Side-chain substitutions in a minibinder for an LD-carboxypeptidase domain

The target is a bacterial LD-carboxypeptidase C-terminal domain-containing protein.

Target sequence: MQNTKRSLVQESQWNFLQGTGKVKGELIGGCVDVLEFLKGTDFWFSESDWDGKILFMETSEEMMSPLQFCWALRNYAAQGIFNRISGLILGRPYDNKYVQEYNEILLQVIRDEEGRDDLTIVTEMNFGHTCPVFTIPYGVMAEIDNERKHLVFWKVE

Starting binder: SFETVVIFLRRYRNYAMVIVEYLDKDGEQVMISFFVEESYDEAKRLFDELVEKYSKNYPVEEVYEN

The predicted pose of the binder on its target:
């Protein structure tokens, strides 16, 4: 247990995949696998809930395939989400699997298909269980400074 | 409103980070900041600067992680 915990901390390397300047917004999102079951239900977000938000995502221990990830993102695109949000954070995939594929798919869907070459995207972040602020997924603000590679998170009062 | 600061110097194989945790009077985290540095030497310099900066007005705990 202890050795596995230390190994995970040492493996993280954050990737500032695209974007410039400073981006600030409230976090919205969660586990992609879990959120897929909420789409089309009364529990799903309204369109305005995405305005100015920073979307955080992580995949589960099921290690969602690249094809599944791509279609999940295309569904977000079909909802107009990538044109409403201010930034995107993807947590480090379980066991570091599909890191390259997920990065390529993010660029494919968001930059190439949706035309958002300006959207701040940071990937490979280790925040699912090592950052106490994320224990409660709402009421958290984030600021991302692309040039400084500096991220700040705090609770909204 | 934070009362104490915990500053981490975290080493990775090819990069390092400086992490600043801001705690209120009850020890609850109210803010956390991450600086990603290209090398341990750069991270160590930033770490030393932030420790000096915050020590002027706050209790500071220094944490070294390998």
């Amino acid at each position: 247990m202890q050795n596995t915990k230390r190994s995970l901390v040492q493996e993280s390397q954050w990737n500032f995949l695209q974007g410039t300047g400073k981006v600030k917004g409230e976090l919205i999102g969660g586990c992609v696998d879990v959120l897929e079951f909420l789409k089309g239900t009364d529990f799903w977000f309204s369109e305005s809930d995405w305005d100015g938000k920073i979307l955080f995502m992580e995949t589960s221990e099921e290690m969602m395939s690249p094809l599944q990830f791509c279609w999940a993102l295309r569904n977000y695109a079909a909802q107009g989400i990538f044109n409403r949000i201010s930034g995107l954070i993807l947590g480090r995939p379980y066991d570091n699997k599909y890191v390259q594929e997920y990065n390529e798919i993010l660029l494919q869907v968001i930059r190439d298909e949706e035309g958002r070459d300006d959207l701040t995207i940071v990937t490979e972040m280790n925040f699912g269980h090592t950052c106490p602020v994320f224990t409660i997924p709402y009421g958290v603000m984030a600021e991302i400074d692309n040039e400084r590679k500096h991220l700040v998170f705090w609770k909204v009062e | 409103s934070f009362e104490t600061v915990v500053i981490f110097l975290r080493r990775y194989r090819n990069y390092a980070m400086v992490i600043v945790e801001y705690l209120d009077k009850d020890g609850e985290q109210v803010m956390i900041s991450f600086f990603v540095e290209e090398s341990y030497d750069e991270a160590k310099r930033l770490f030393d600067e932030l420790v000096e900066k915050y020590s002027k007005n706050y209790p500071v705990e220094e944490v070294y992680e390998n």

All structures and binding effects here are model predictions, so experiments might show something different.

The first mutant carries Q29→P. In the starting binder, our initial reference, Q29 sits in a loop, rests against the target's P132 and V133, and hydrogen-bonds to the V133 backbone. According to the prediction, Q29→P makes the binder worse at holding the target. Proline only grazes the target's V133 and K155, and although binder V30 gains a backbone hydrogen bond with K155, binder I32 stops packing against the target's F153. Proline has no hydrogen to donate to the V133 backbone, which probably contributes to the loss.

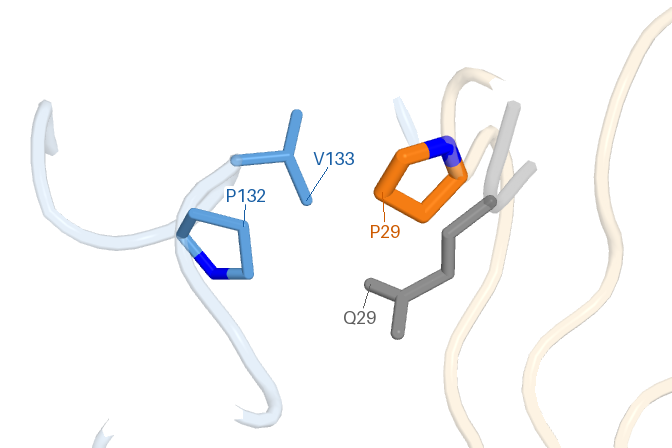
Q29→P near the target's P132 and V133, with the old side chain gray, the new one orange and target residues blue. In every panel, a dashed line is a polar contact in that particular model; the description keeps to bonds found in a majority of the models.

S33→E changes a serine in the binder's third strand that hydrogen-bonds to the target's H150. Given this substitution, the binder will likely bind the target better. Glutamate keeps the hydrogen bond and also lies against the target's H150 and V152, while the V30 backbone bond to K155 appears here too. The longer side chain seems to cover more of the target's strand while still offering histidine a polar partner. This mutant becomes the reference.

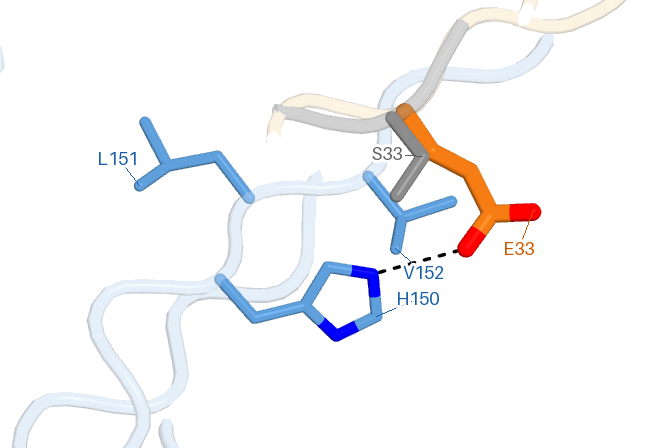
S33→E with the target's H150, L151 and V152.

On the same face of that strand, M31→K replaces a methionine lying against the target's V152 and W154. The predicted result for M31→K is an improvement. Lysine touches both residues as well, and farther along, binder E38 forms a salt bridge with the target's K149. Lysine's hydrocarbon stem can plausibly do methionine's job while its charged tip stays in water, though the unchanged local contacts leave the gain partly unexplained. The reference now carries E33 and K31.

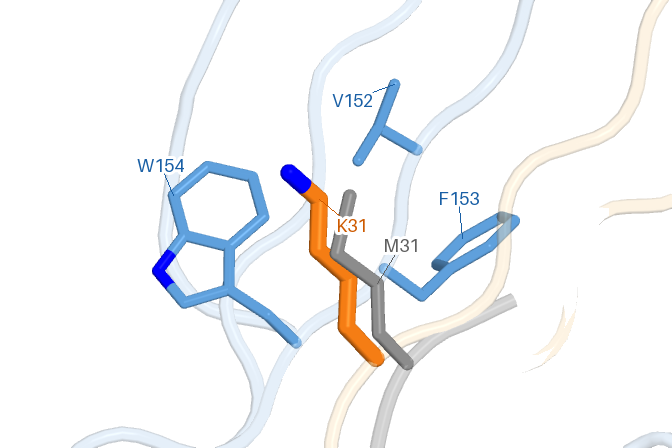
M31→K with the target's V152, F153 and W154.

V36→M alters a binder valine that nestles against the target's W14, F16 and K149 and pairs with K149 through the backbone. All told, the V36→M variant is expected to bind the target more weakly. Methionine keeps all those contacts, but the E38 salt bridge disappears. Valine is compact and branches close to the backbone, which suits a strand, so a long, flexible replacement may fit less snugly. The valine stays.

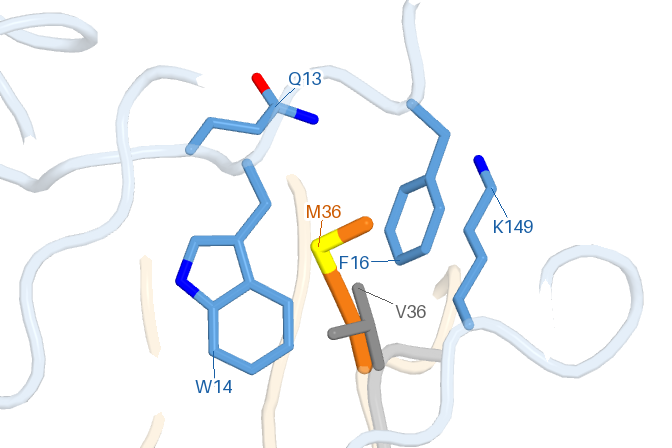
V36→M with the target's Q13, W14, F16 and K149.

Binder F34, the site of F34→V, sets its ring against the target's W14 and F153 and shares a backbone hydrogen bond with L151. The F34→V change sharply decreases the binder's predicted affinity for the target. Valine retains the backbone bond and the W14 contact but no longer reaches F153, and the E38 salt bridge is lost. A large ring is probably needed to fill the space between these aromatic residues.

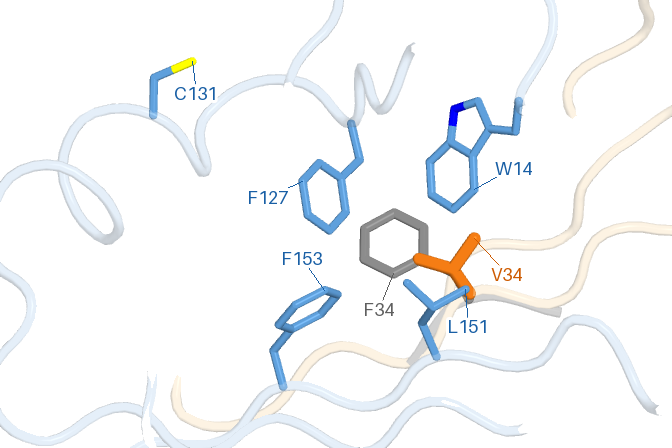
F34→V with the target's W14, F127, C131, L151 and F153.

In the binder's second strand, E21→D shortens a glutamate that only brushes the target's T130. According to the prediction, E21→D leaves the binder about as good at holding the target as the reference. Aspartate makes no lasting contact, suggesting that this position contributes little. Elsewhere, binder Y12 settles against the target's E11 and the E38 salt bridge goes, so losing that bridge does not always mean a worse outcome. The reference is unchanged.

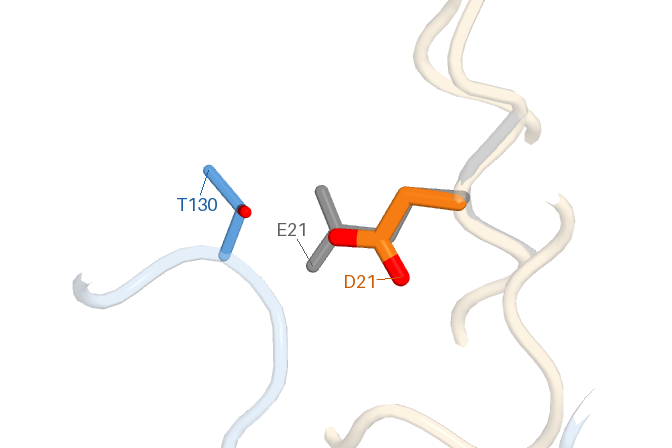
E21→D with the target's T130.

I32→L swaps one isomer for another at a binder position that meets the target's F153 through both side-chain packing and a backbone hydrogen bond. With I32→L, the binder will likely bind the target worse. Leucine preserves the backbone bond but leans on the target's P132 instead of F153, and the E38 salt bridge is absent. Since the two side chains are equally large and similarly greasy, shape is the likely cause: isoleucine branches nearer the backbone and seems better placed to meet the ring.

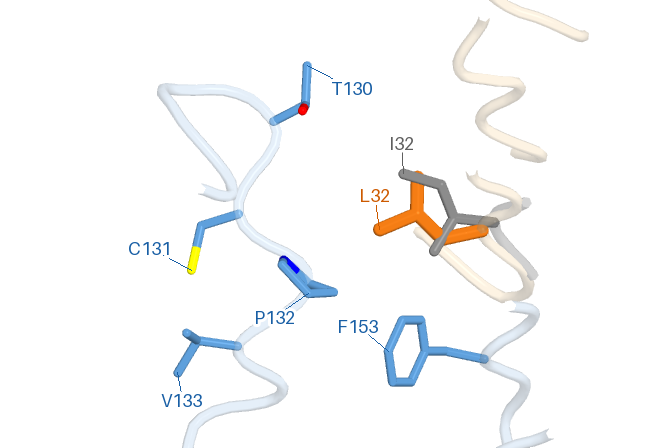
I32→L with the target's T130, C131, P132, V133 and F153.

F35→A trims a third-strand phenylalanine that lies against the target's H150. In the model, F35→A is a major setback. The binder no longer settles into a reliable position on the target, so there are no new contacts to interpret. A methyl group cannot cover histidine as a ring does, and alanine is a poorer strand former, either of which could matter.

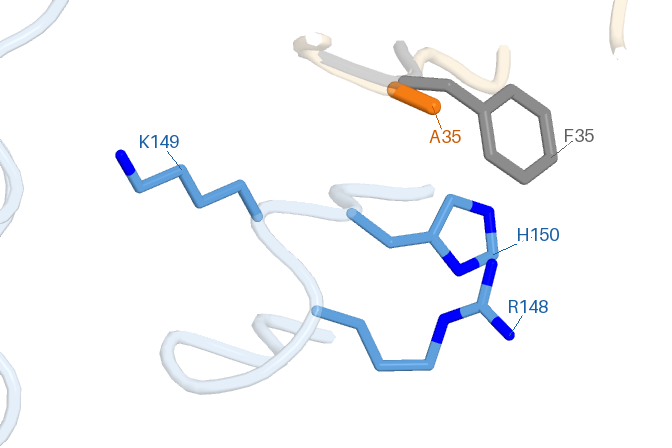
F35→A laid onto the reference's pose, with the target's R148, K149 and H150.

V36→R puts a long, charged side chain in place of the binder valine beside the target's W14, F16 and K149. Overall, the V36→R variant is predicted to bind the target much more weakly. Arginine adds a hydrogen bond to the W14 backbone and keeps its contacts with W14 and K149, but the F16 contact and the E38 salt bridge vanish. As with methionine, extra length appears to suit this spot poorly, and a positive charge beside K149 may add to the cost.

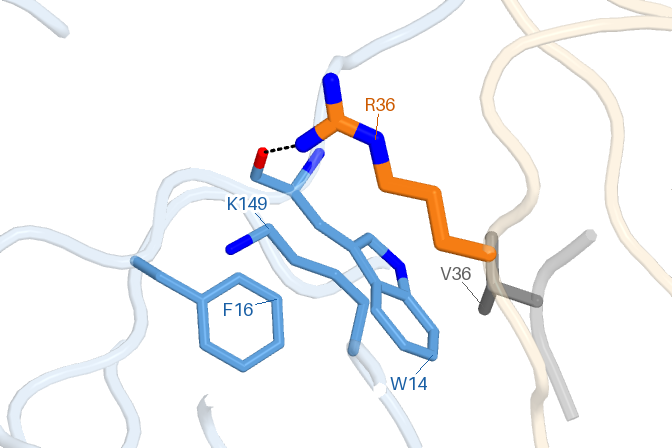
V36→R with the target's W14, F16 and K149.

Y15→Q changes a binder loop tyrosine that rests on the target's S12 and Q13 and hydrogen-bonds to the S12 backbone. The Y15→Q change does not appreciably alter predicted affinity for the target. Glutamine packs against the target's Q13, bonds to it through its own backbone, and hydrogen-bonds to the backbone of W14. Binder F34 also picks up contact with the target's L151. The new polar contacts seem to make up for the old ones, and the reference keeps its tyrosine.

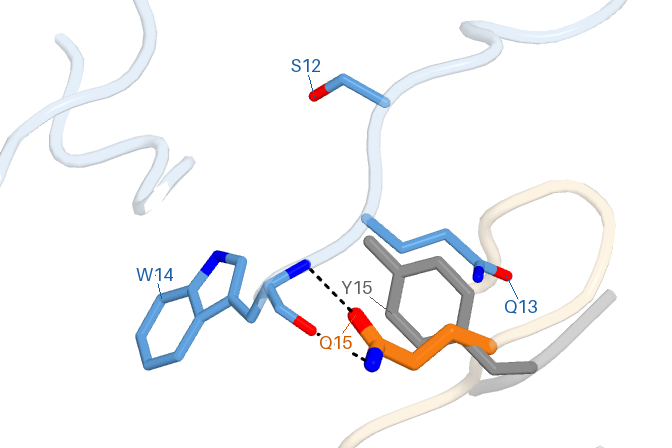
Y15→Q with the target's S12, Q13 and W14.

Y15→L puts an aliphatic side chain where that tyrosine meets the target's S12 and Q13. According to the prediction, Y15→L weakens the binder's hold on the target. Leucine hardly reaches Q13 and makes no hydrogen bond. Binder Q29 and F34 gain packing against the target's V133 and L151, respectively, while the E38 salt bridge drops out. A purely greasy side chain probably has little to offer this polar target loop.

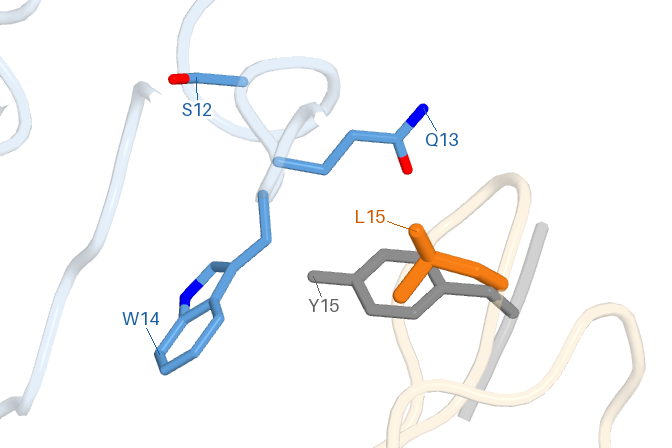
Y15→L with the target's S12, Q13 and W14.

Y15→F removes just the hydroxyl from the binder tyrosine that bonds to the target's S12 backbone. If the binder is given Y15→F, it will likely bind the target less well. The ring still rests on S12 and Q13, but the hydrogen bond is gone and no other contact changes. This clean comparison suggests that the hydroxyl supplies something packing alone cannot.

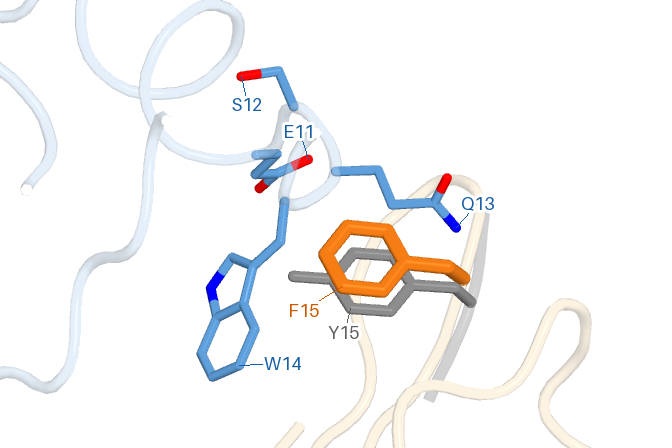
Y15→F with the target's E11, S12, Q13 and W14.

Y15→D places a short acid at the same binder position, again replacing the tyrosine against the target's S12 and Q13. For Y15→D, the computed outcome is an improvement. Aspartate both packs against Q13 and hydrogen-bonds to it. Nearby, binder Y12 comes to rest on the target's E11 and S12, and binder R10 bonds to the backbone of the target's N126. The salt bridges from binder R13 and E38 to the target's E11 and K149 are lost. Hydrogen bonding separates tyrosine, glutamine and aspartate from the nonpolar residues tried here, and aspartate's small size may also let the loop sit closer. D15 joins the reference.

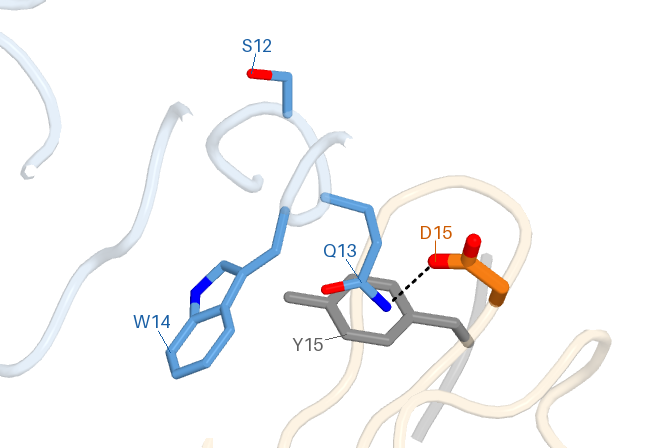
Y15→D with the target's S12, Q13 and W14.

In the same binder loop, Y12→H replaces a tyrosine lying along the target's E11, S12 and Q13. All told, the Y12→H variant is expected to bind the target far more weakly. Histidine finds no steady partner, and the binder shifts on the target. Binder E33 regains packing against the target's H150, but R10 loses its bond to the target's N126, and binder D15 and A16 lose theirs to Q13. The larger tyrosine ring probably braces the loop so that its neighbors can make these bonds.

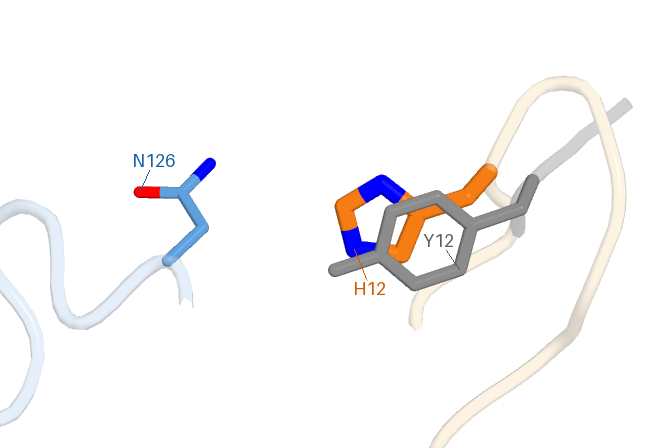
Y12→H with the reference binder laid onto the new pose, showing the target's N126.

E33→P returns to the binder's third strand, where the glutamate in the current reference packs only against the target's V152. The E33→P change greatly decreases predicted affinity, and no dependable bound arrangement emerges. Unlike serine and glutamate, proline lacks a backbone NH and restricts the chain's shape. It likely distorts the strand between binder I32 and F34, both of which pair with the target's backbone.

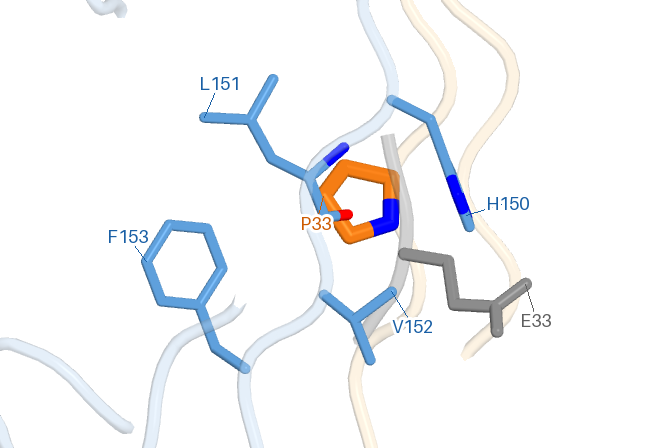
E33→P laid onto the reference's pose, with the target's H150, L151, V152 and F153.

E65→F changes a glutamate in the binder's fourth strand that just skims the target's H129 and T130. According to the prediction, E65→F makes the binder much worse at holding the target. Phenylalanine makes no stable target contact, binder R10 loses its bond to the target's N126, and binder V36 parts from the target's F16. The local contacts do not explain so large a drop.

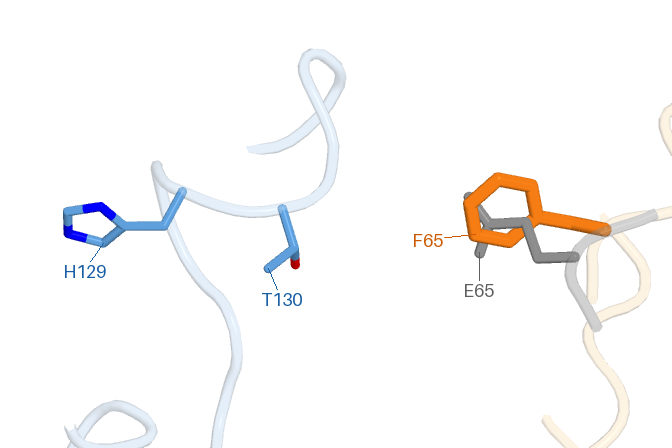
E65→F with the target's H129 and T130.

The best design overall combines S33→E, M31→K and Y15→D. It is predicted to bind far better than the starting binder, with a confidently modelled interface.

Final binder: SFETVVIFLRRYRNDAMVIVEYLDKDGEQVKIEFFVEESYDEAKRLFDELVEKYSKNYPVEEVYEN

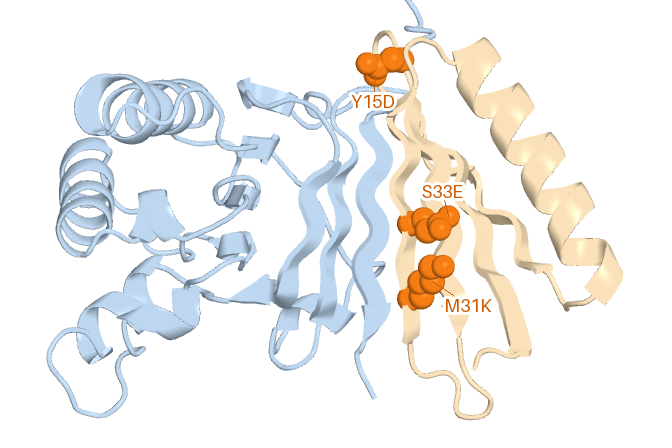
The whole final complex, with the target pale blue, the binder pale orange and side chains that differ from the start as orange spheres.

Against this target, the predictions favor an unbroken binder strand, with the backbones of V30, I32, F34 and V36 paired to the target's K155, F153, L151 and K149. The strand's hydrophobic side chains need the right size and shape: isoleucine at 32 against the target's C131 and F153, a large ring at 34 between W14 and F153, and compact valine at 36 beside F16. On its other face, the predictions favor a ring at 35 against the target's H150 and long, charged side chains at 31 and 33, whose stems can cover V152 and W154.

In the binder's loops, they favor glutamine at 29 to bond to the target's V133 backbone, tyrosine at 12 along the target's E11 to Q13, and a hydrogen-bonding residue at 15, with aspartate the best of those tried. They disfavor proline at 29 or 33, smaller side chains at 12, 34 or 35, leucine at 32, longer side chains at 36, nonpolar ones at 15, and phenylalanine in place of the glutamate at 65.